The binder covers a largely helical surface of a DUF982 domain-containing protein from Rhizobium, where a patch of nonpolar side chains is bordered by acidic and basic ones. It is a 91-residue minibinder that meets this surface mainly through its second and third helices. All structures and changes in binding described here are computational predictions rather than experimental observations.

Target sequence: MEWDTPIEFDPVILMFHDPDRLLSVRTAIGAANALMKEFPCDDGEEFLAAIKVCLDVVQGNAAPGELRAAIIRAAAEAGITAIAVLH

Starting binder sequence: MFEEEIRQLRKALKKAKKDPNVSQEIIDDIKIQIGMYLFYEYIYNKVDKREKLTEEDKRRLILVVIIGPGLNLNRKEVIEEVDEIIREANN

This is the structural model for those sequences.
């Protein structure tokens, strides 16, 4: 069982307001914490979809990149700017 | 959606409880897996129905099912929460 193995993806920088702050999200645990503790809305369609993807990824049923994409869509829904860290 | 996994784990739990050579740690591990599957079903169903997650739902998600390293560090709390989830499912 791989419960304590970190599930990682390329970072996304979330820009929250009130107060203005930046949060770097790069693990399934980090994404879950951001969604549950930092997002201003918890009932949007993309928010709920991101929760489902979190569970899928933790269970090995979805690729970590799918969670990265899901949190970007949830951020857009919530009015949070998401900056994909690329190269 | 996890009916077969839960059935197999409940059978394993019943056998483990009857075997005097099986430690409580192993029994607790089986319970944790059952509780996690039951909670996954609960959350998936809520999301599919577009129902809002309660504060308890969010706490359980972080404590039990999403924080992998925290699962090992908070084992006592996780076992207590999983026992409650199993009890709720039996009612």
């Amino acid at each position: 069982m791989e419960w304590d193995t970190p599930i990682e993806f390329d970072p996304v920088i979330l820009m929250f307001h009130d107060p203005d702050r930046l949060l770097s999200v790069r693990t399934a645990i980090g994404a879950a914490n951001a969604l549950m503790k930092e997002f201003p809305c918890d009932d949007g369609e993309e928010f709920l979809a991101a929760i489902k993807v979190c569970l899928d990824v933790v269970q090995g049923n979805a690729a970590p990149g799918e969670l990265r994409a899901a949190i970007i869509r949830a951020a857009a829904e919530a009015g949070i700017t998401a900056i994909a860290v690329l190269h | 959606m996890f009916e077969e996994e839960i059935r197999q784990l409940r059978k394993a739990l019943k056998k483990a409880k009857k075997d005097p050579n099986v430690s409580q740690e192993i029994i607790d591990d089986i319970k944790i897996q059952i509780g996690m599957y039951l909670f996954y079903e609960y959350i998936y169903n809520k999301v599919d129905k577009r129902e809002k997650l309660t504060e308890e739902d969010k706490r359980r998600l972080i404590l039990v099912v999403i924080i992998g390293p925290g699962l090992n560090l908070n084992r006592k709390e996780v076992i207590e929460e999983v026992d409650e989830i199993i009890r709720e499912a039996n009612n």

At the outset, binder residues Y40, I43 and Y44 of helix 2 gather around the target's L55, while K58, L61 and I62 of helix 3 lie against the target's M36. Each mutant is compared with the parent sequence, meaning the best design up to that point.

The first mutant, K to R at position 58, is predicted to bind more weakly. The lysine rests against target M36 and forms a salt bridge with target D42. Arginine keeps the charge, so side-chain shape may matter too, but the mutant cannot be placed reliably enough to tell.

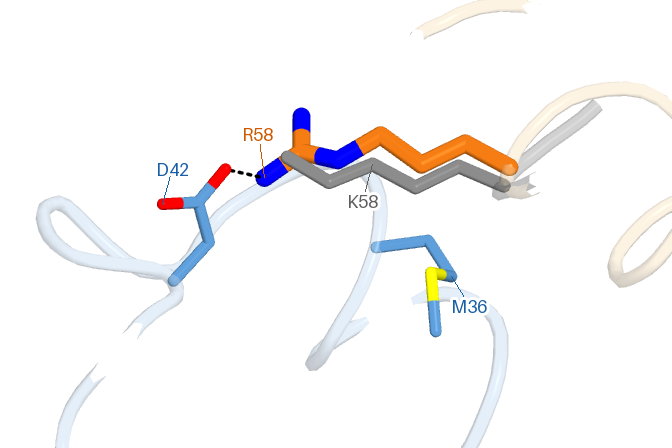
K to R at position 58 beside target M36 and D42, with the old side chain in gray, the new one in orange and target residues in blue. The close-ups each come from a single predicted structure, whose polar contacts are dashed; the text counts only contacts that most of the models share.

Swapping L to K at position 61 is predicted to be very harmful. The leucine touches target M36, and no dependable binding arrangement emerges with lysine. A likely reason is the cost of burying a charge against nonpolar surface.

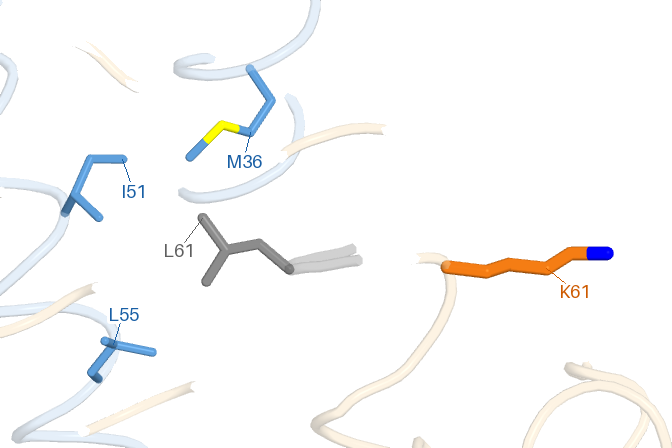
L to K at position 61, with the mutant overlaid on the parent's pose near target M36, I51 and L55.

With I to S at position 62, the binder is predicted to bind more weakly. Isoleucine lies against target M36 and K37. A small, polar serine would presumably cover them poorly, although the mutant's placement is uncertain.

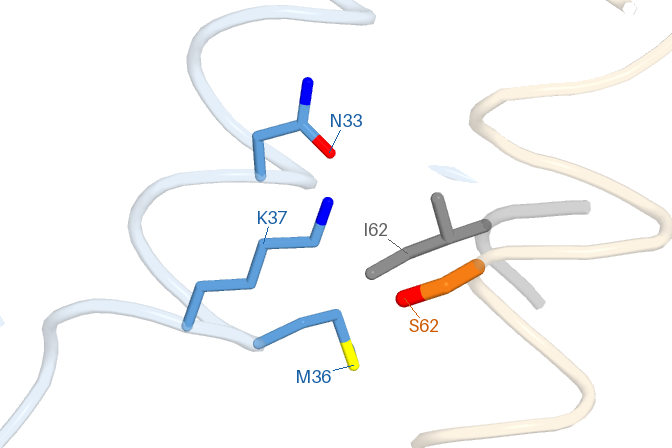
I to S at position 62, shown with target N33, M36 and K37.

Changing D to Q at position 48, in helix 2, is predicted to be harmful. The aspartate only grazes target K52, and the mutant complex is too uncertain to interpret. Glutamine may forfeit an attraction between opposite charges.

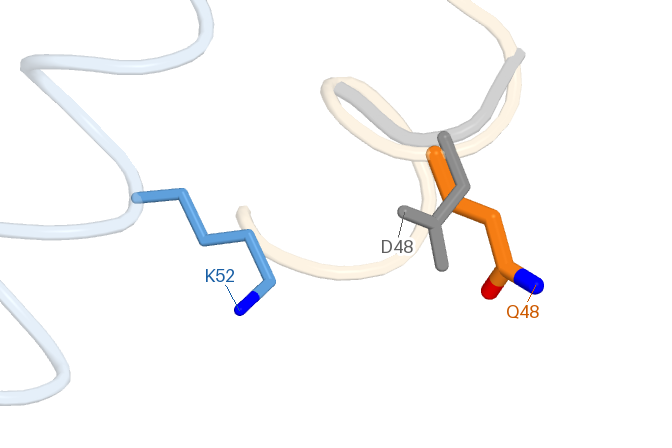
D to Q at position 48, next to target K52.

The mutant with Y to S at position 44 is predicted to bind more weakly. Tyrosine lies across target K52, L55 and D56, and hydrogen bonds to D56, its backbone and Q59. Serine is probably too short to do the same, though its own contacts remain unresolved.

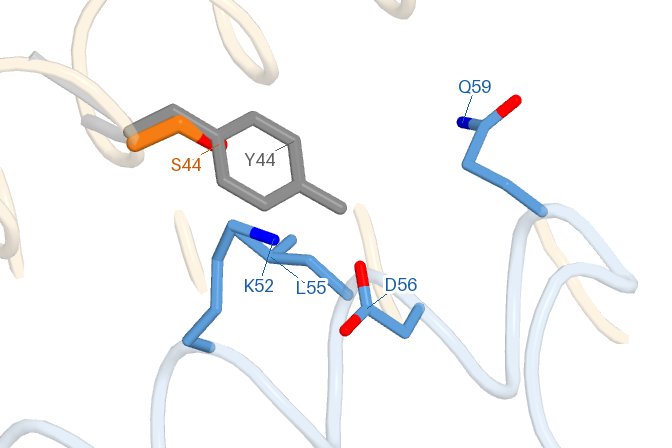
Y to S at position 44, among target K52, L55, D56 and Q59.

A swap of D to R at position 48 is predicted to be harmful. No trustworthy arrangement is available for the mutant, but replacing a negative charge with a positive one near target K52 could turn attraction into repulsion.

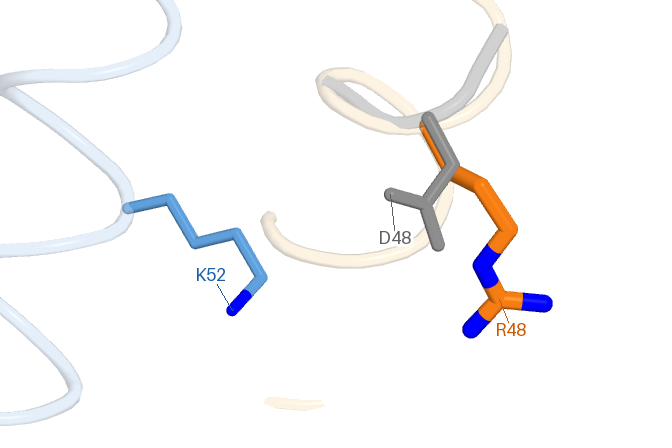
D to R at position 48, shown with target K52.

With L to F at position 61, the binder is predicted to bind much more tightly. Where leucine meets only target M36, the ring also reaches A32, I51, C54 and L55. Binder L53 gains contact with target M36, and binder I62 with target N33. Fuller coverage of the nonpolar patch plausibly explains the gain in this background, and the mutant becomes the parent sequence.

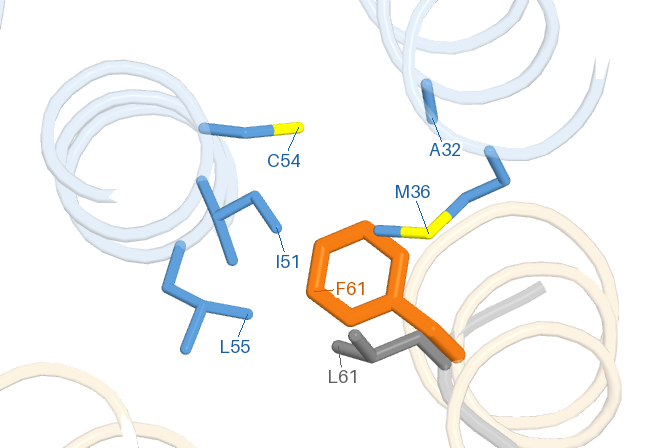
L to F at position 61, among target A32, M36, I51, C54 and L55.

Changing P to S at position 69, in helix 3, is predicted to be helpful. Proline only brushes target M1, whereas serine sits against target I29, and binder V65 shifts from target L55 to A28, I29 and A32. The salt bridge from binder R50 to target E45 disappears, as does a close approach of like charges between binder E55 and target D42. Removing proline may let the helix settle better against the target. This swap is carried forward.

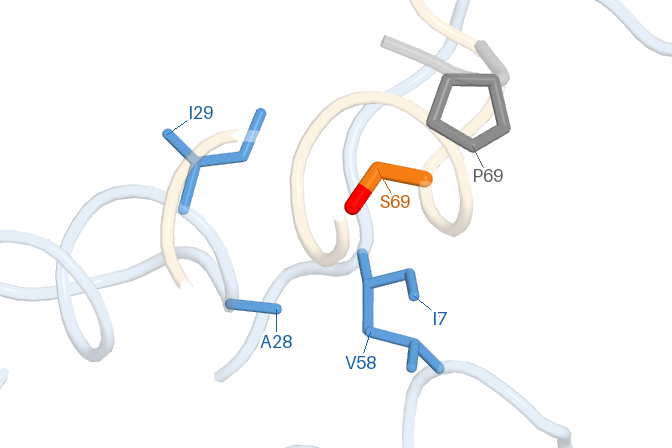
P to S at position 69, with the earlier binder overlaid on the new pose near target I7, A28, I29 and V58.

The swap of Y to F at position 40 is predicted to be harmless, with binding about the same. Phenylalanine keeps the contacts with target L55 and Q59 and adds M1 and W3. The hydroxyl appears dispensable, but the added contacts bring no evident benefit, and the parent sequence keeps tyrosine.

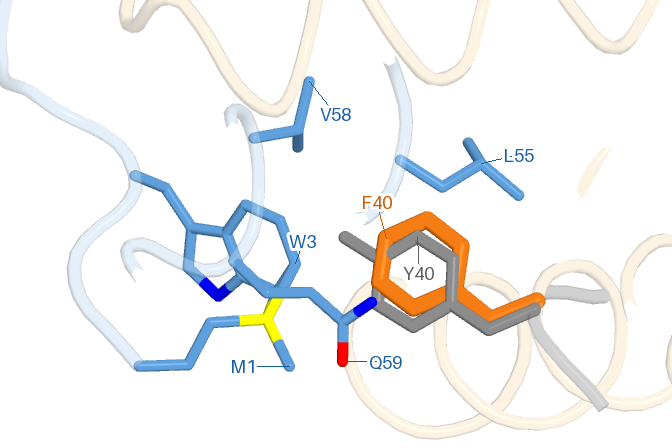
Y to F at position 40, shown with target M1, W3, L55, V58 and Q59.

The mutant carrying I to W at position 62 is predicted to bind much more weakly. In the current parent sequence, isoleucine touches target A32, N33, M36 and K37. Tryptophan reaches target I29 but gives up M36 and K37, and binder L53 also loses M36. The bulky ring seems to fit poorly, and the return of the salt bridge between binder R50 and target E45 does not compensate.

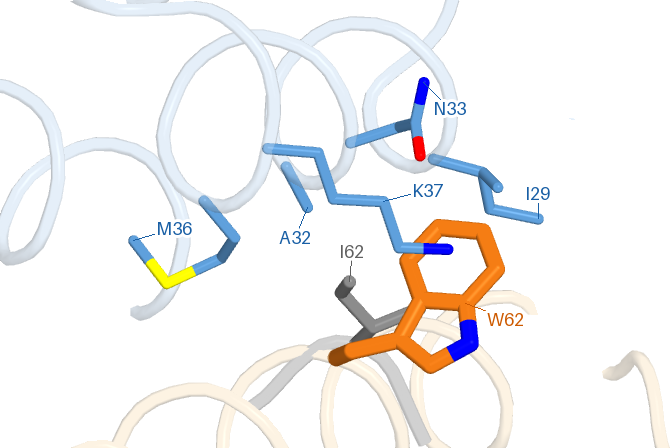
I to W at position 62, beside target I29, A32, N33, M36 and K37.

With I to M at position 43, in helix 2, the binder is predicted to bind more tightly. Both side chains touch target L55, while binder L53 loses its contacts with target M36 and I51, so the contacts do not explain the gain. Flexible, unbranched methionine may simply suit the helix or the space better. This mutant becomes the parent sequence.

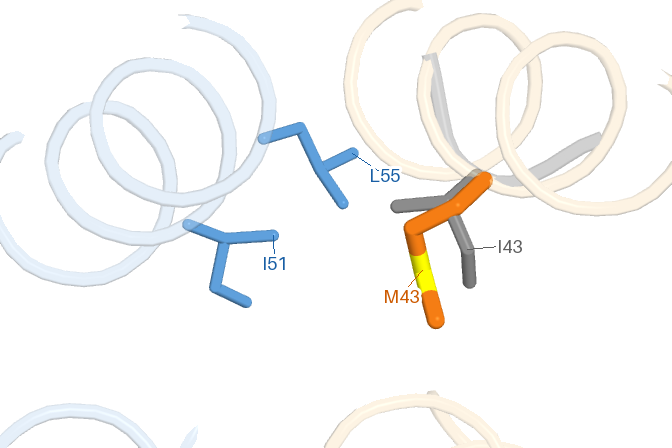
I to M at position 43, near target I51 and L55.

Swapping L to T at position 71, in a loop, is predicted to leave binding essentially unchanged. Leucine rests on target I29 and threonine hardly reaches it, which suggests that this contact contributes little. The swap is not retained.

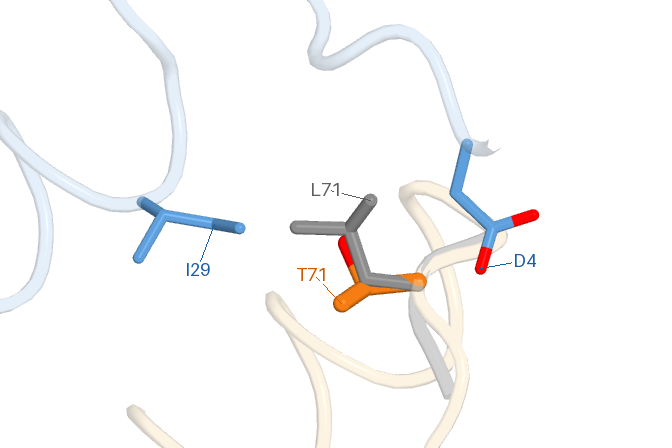
L to T at position 71, shown with target D4 and I29.

The reverse swap of F to L at position 61 is predicted to be harmless. Leucine loses the ring's contacts with target A32 and C54, but now reaches I51 and L55 as well as M36. The intervening swaps at positions 69 and 43 may help it cover the patch, which would make the earlier advantage of phenylalanine dependent on context. The parent sequence keeps F61.

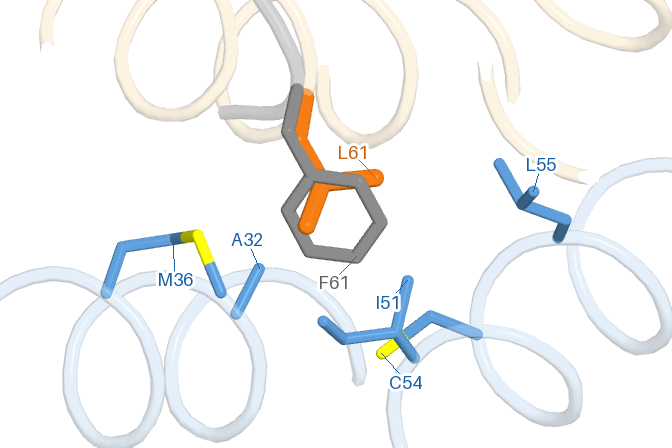
F to L at position 61, among target A32, M36, I51, C54 and L55.

The mutant with D to L at position 48 is predicted to bind more weakly. By this stage the aspartate forms a salt bridge with target K52, whereas leucine makes no lasting contact with the target. Binder V47 also loses target K52, although binder L53 regains target M36. Together with the glutamine and arginine mutants, this points to a preference for negative charge here.

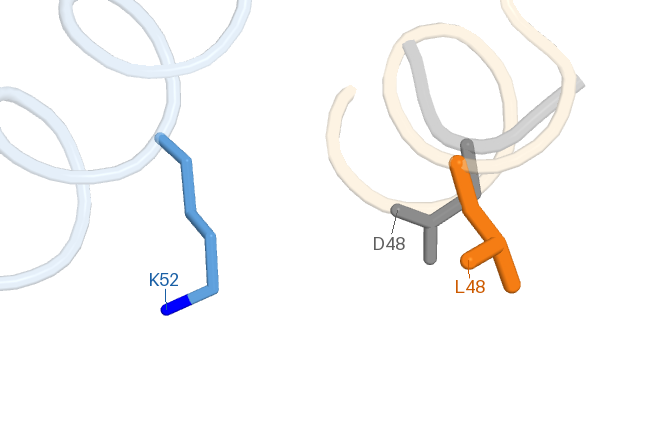
D to L at position 48, next to target K52.

Changing Y to H at position 44 is predicted to be harmful. Histidine still touches target K52 and hydrogen bonds to target D56, but it loses L55 and the bonds to Q59 and the D56 backbone. As with serine, a shorter side chain seems unable to serve the nonpolar and polar partners at once.

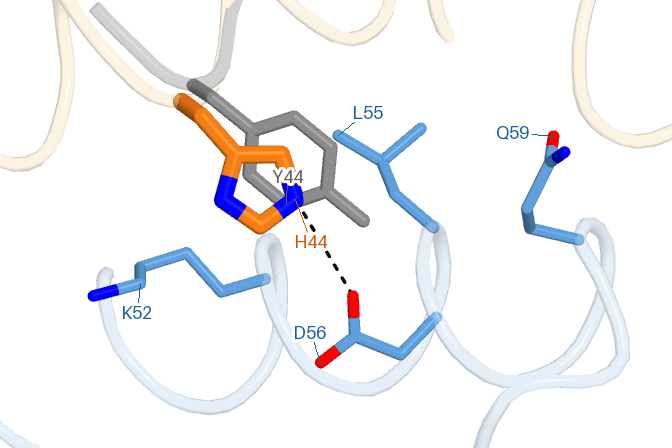
Y to H at position 44, beside target K52, L55, D56 and Q59.

With I to F at position 62, the binder is predicted to bind more weakly. Like tryptophan, phenylalanine keeps target A32 and N33 but trades M36 and K37 for I29. Binder V47 also loses target I51. The shared pattern suggests that aromatic rings do not fit where isoleucine sits.

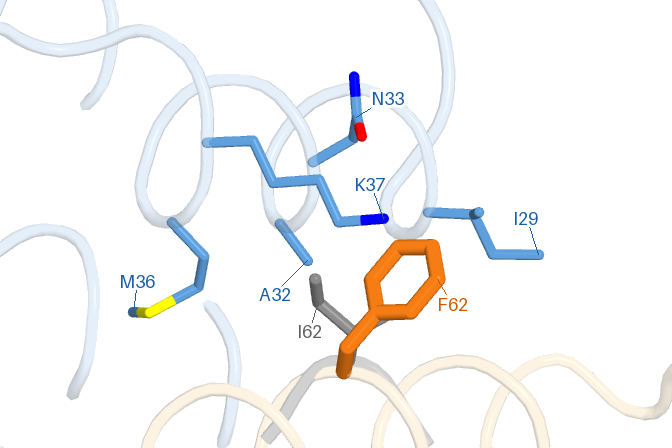
I to F at position 62, shown with target I29, A32, N33, M36 and K37.

The best design overall combines I to M at position 43, L to F at position 61 and P to S at position 69. It is predicted to bind much more tightly than the starting binder, and its interface is modelled with confidence.

Final binder sequence: MFEEEIRQLRKALKKAKKDPNVSQEIIDDIKIQIGMYLFYEYMYNKVDKREKLTEEDKRRFILVVIIGSGLNLNRKEVIEEVDEIIREANN

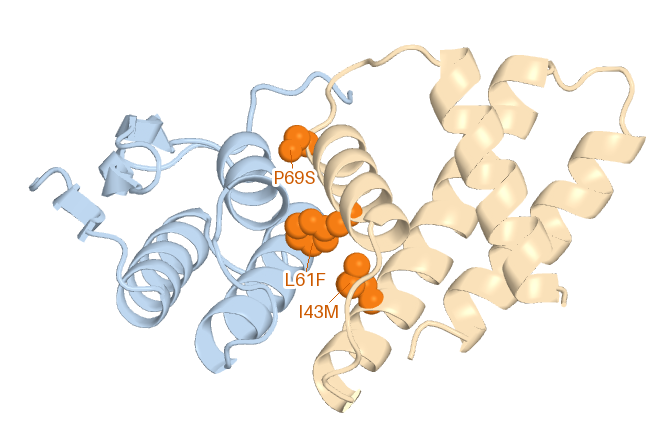
The whole final complex, with the target in pale blue, the binder in pale orange and the side chains that differ from the start as orange spheres.

The predictions favor a binder that covers the target's nonpolar patch, around A32, M36, I51 and L55, with well-fitted hydrophobic side chains. On binder helix 3, this means phenylalanine at position 61, with leucine comparable in the final background, and isoleucine at 62. Serine is preferred to proline at 69, where it accompanies broader contact by binder V65. On helix 2, the predictions favor methionine at 43 and tyrosine at 44, which combines nonpolar contact with hydrogen bonds to target D56 and Q59.

At the charged border, they favor binder D48 opposite target K52 and binder K58 opposite target D42. Binder positions 40 and 71 are more permissive, accepting phenylalanine and threonine respectively. The predictions argue against lysine at 61, a small polar or bulky aromatic residue at 62, a shorter side chain at 44, arginine at 58, and loss of the negative charge at 48.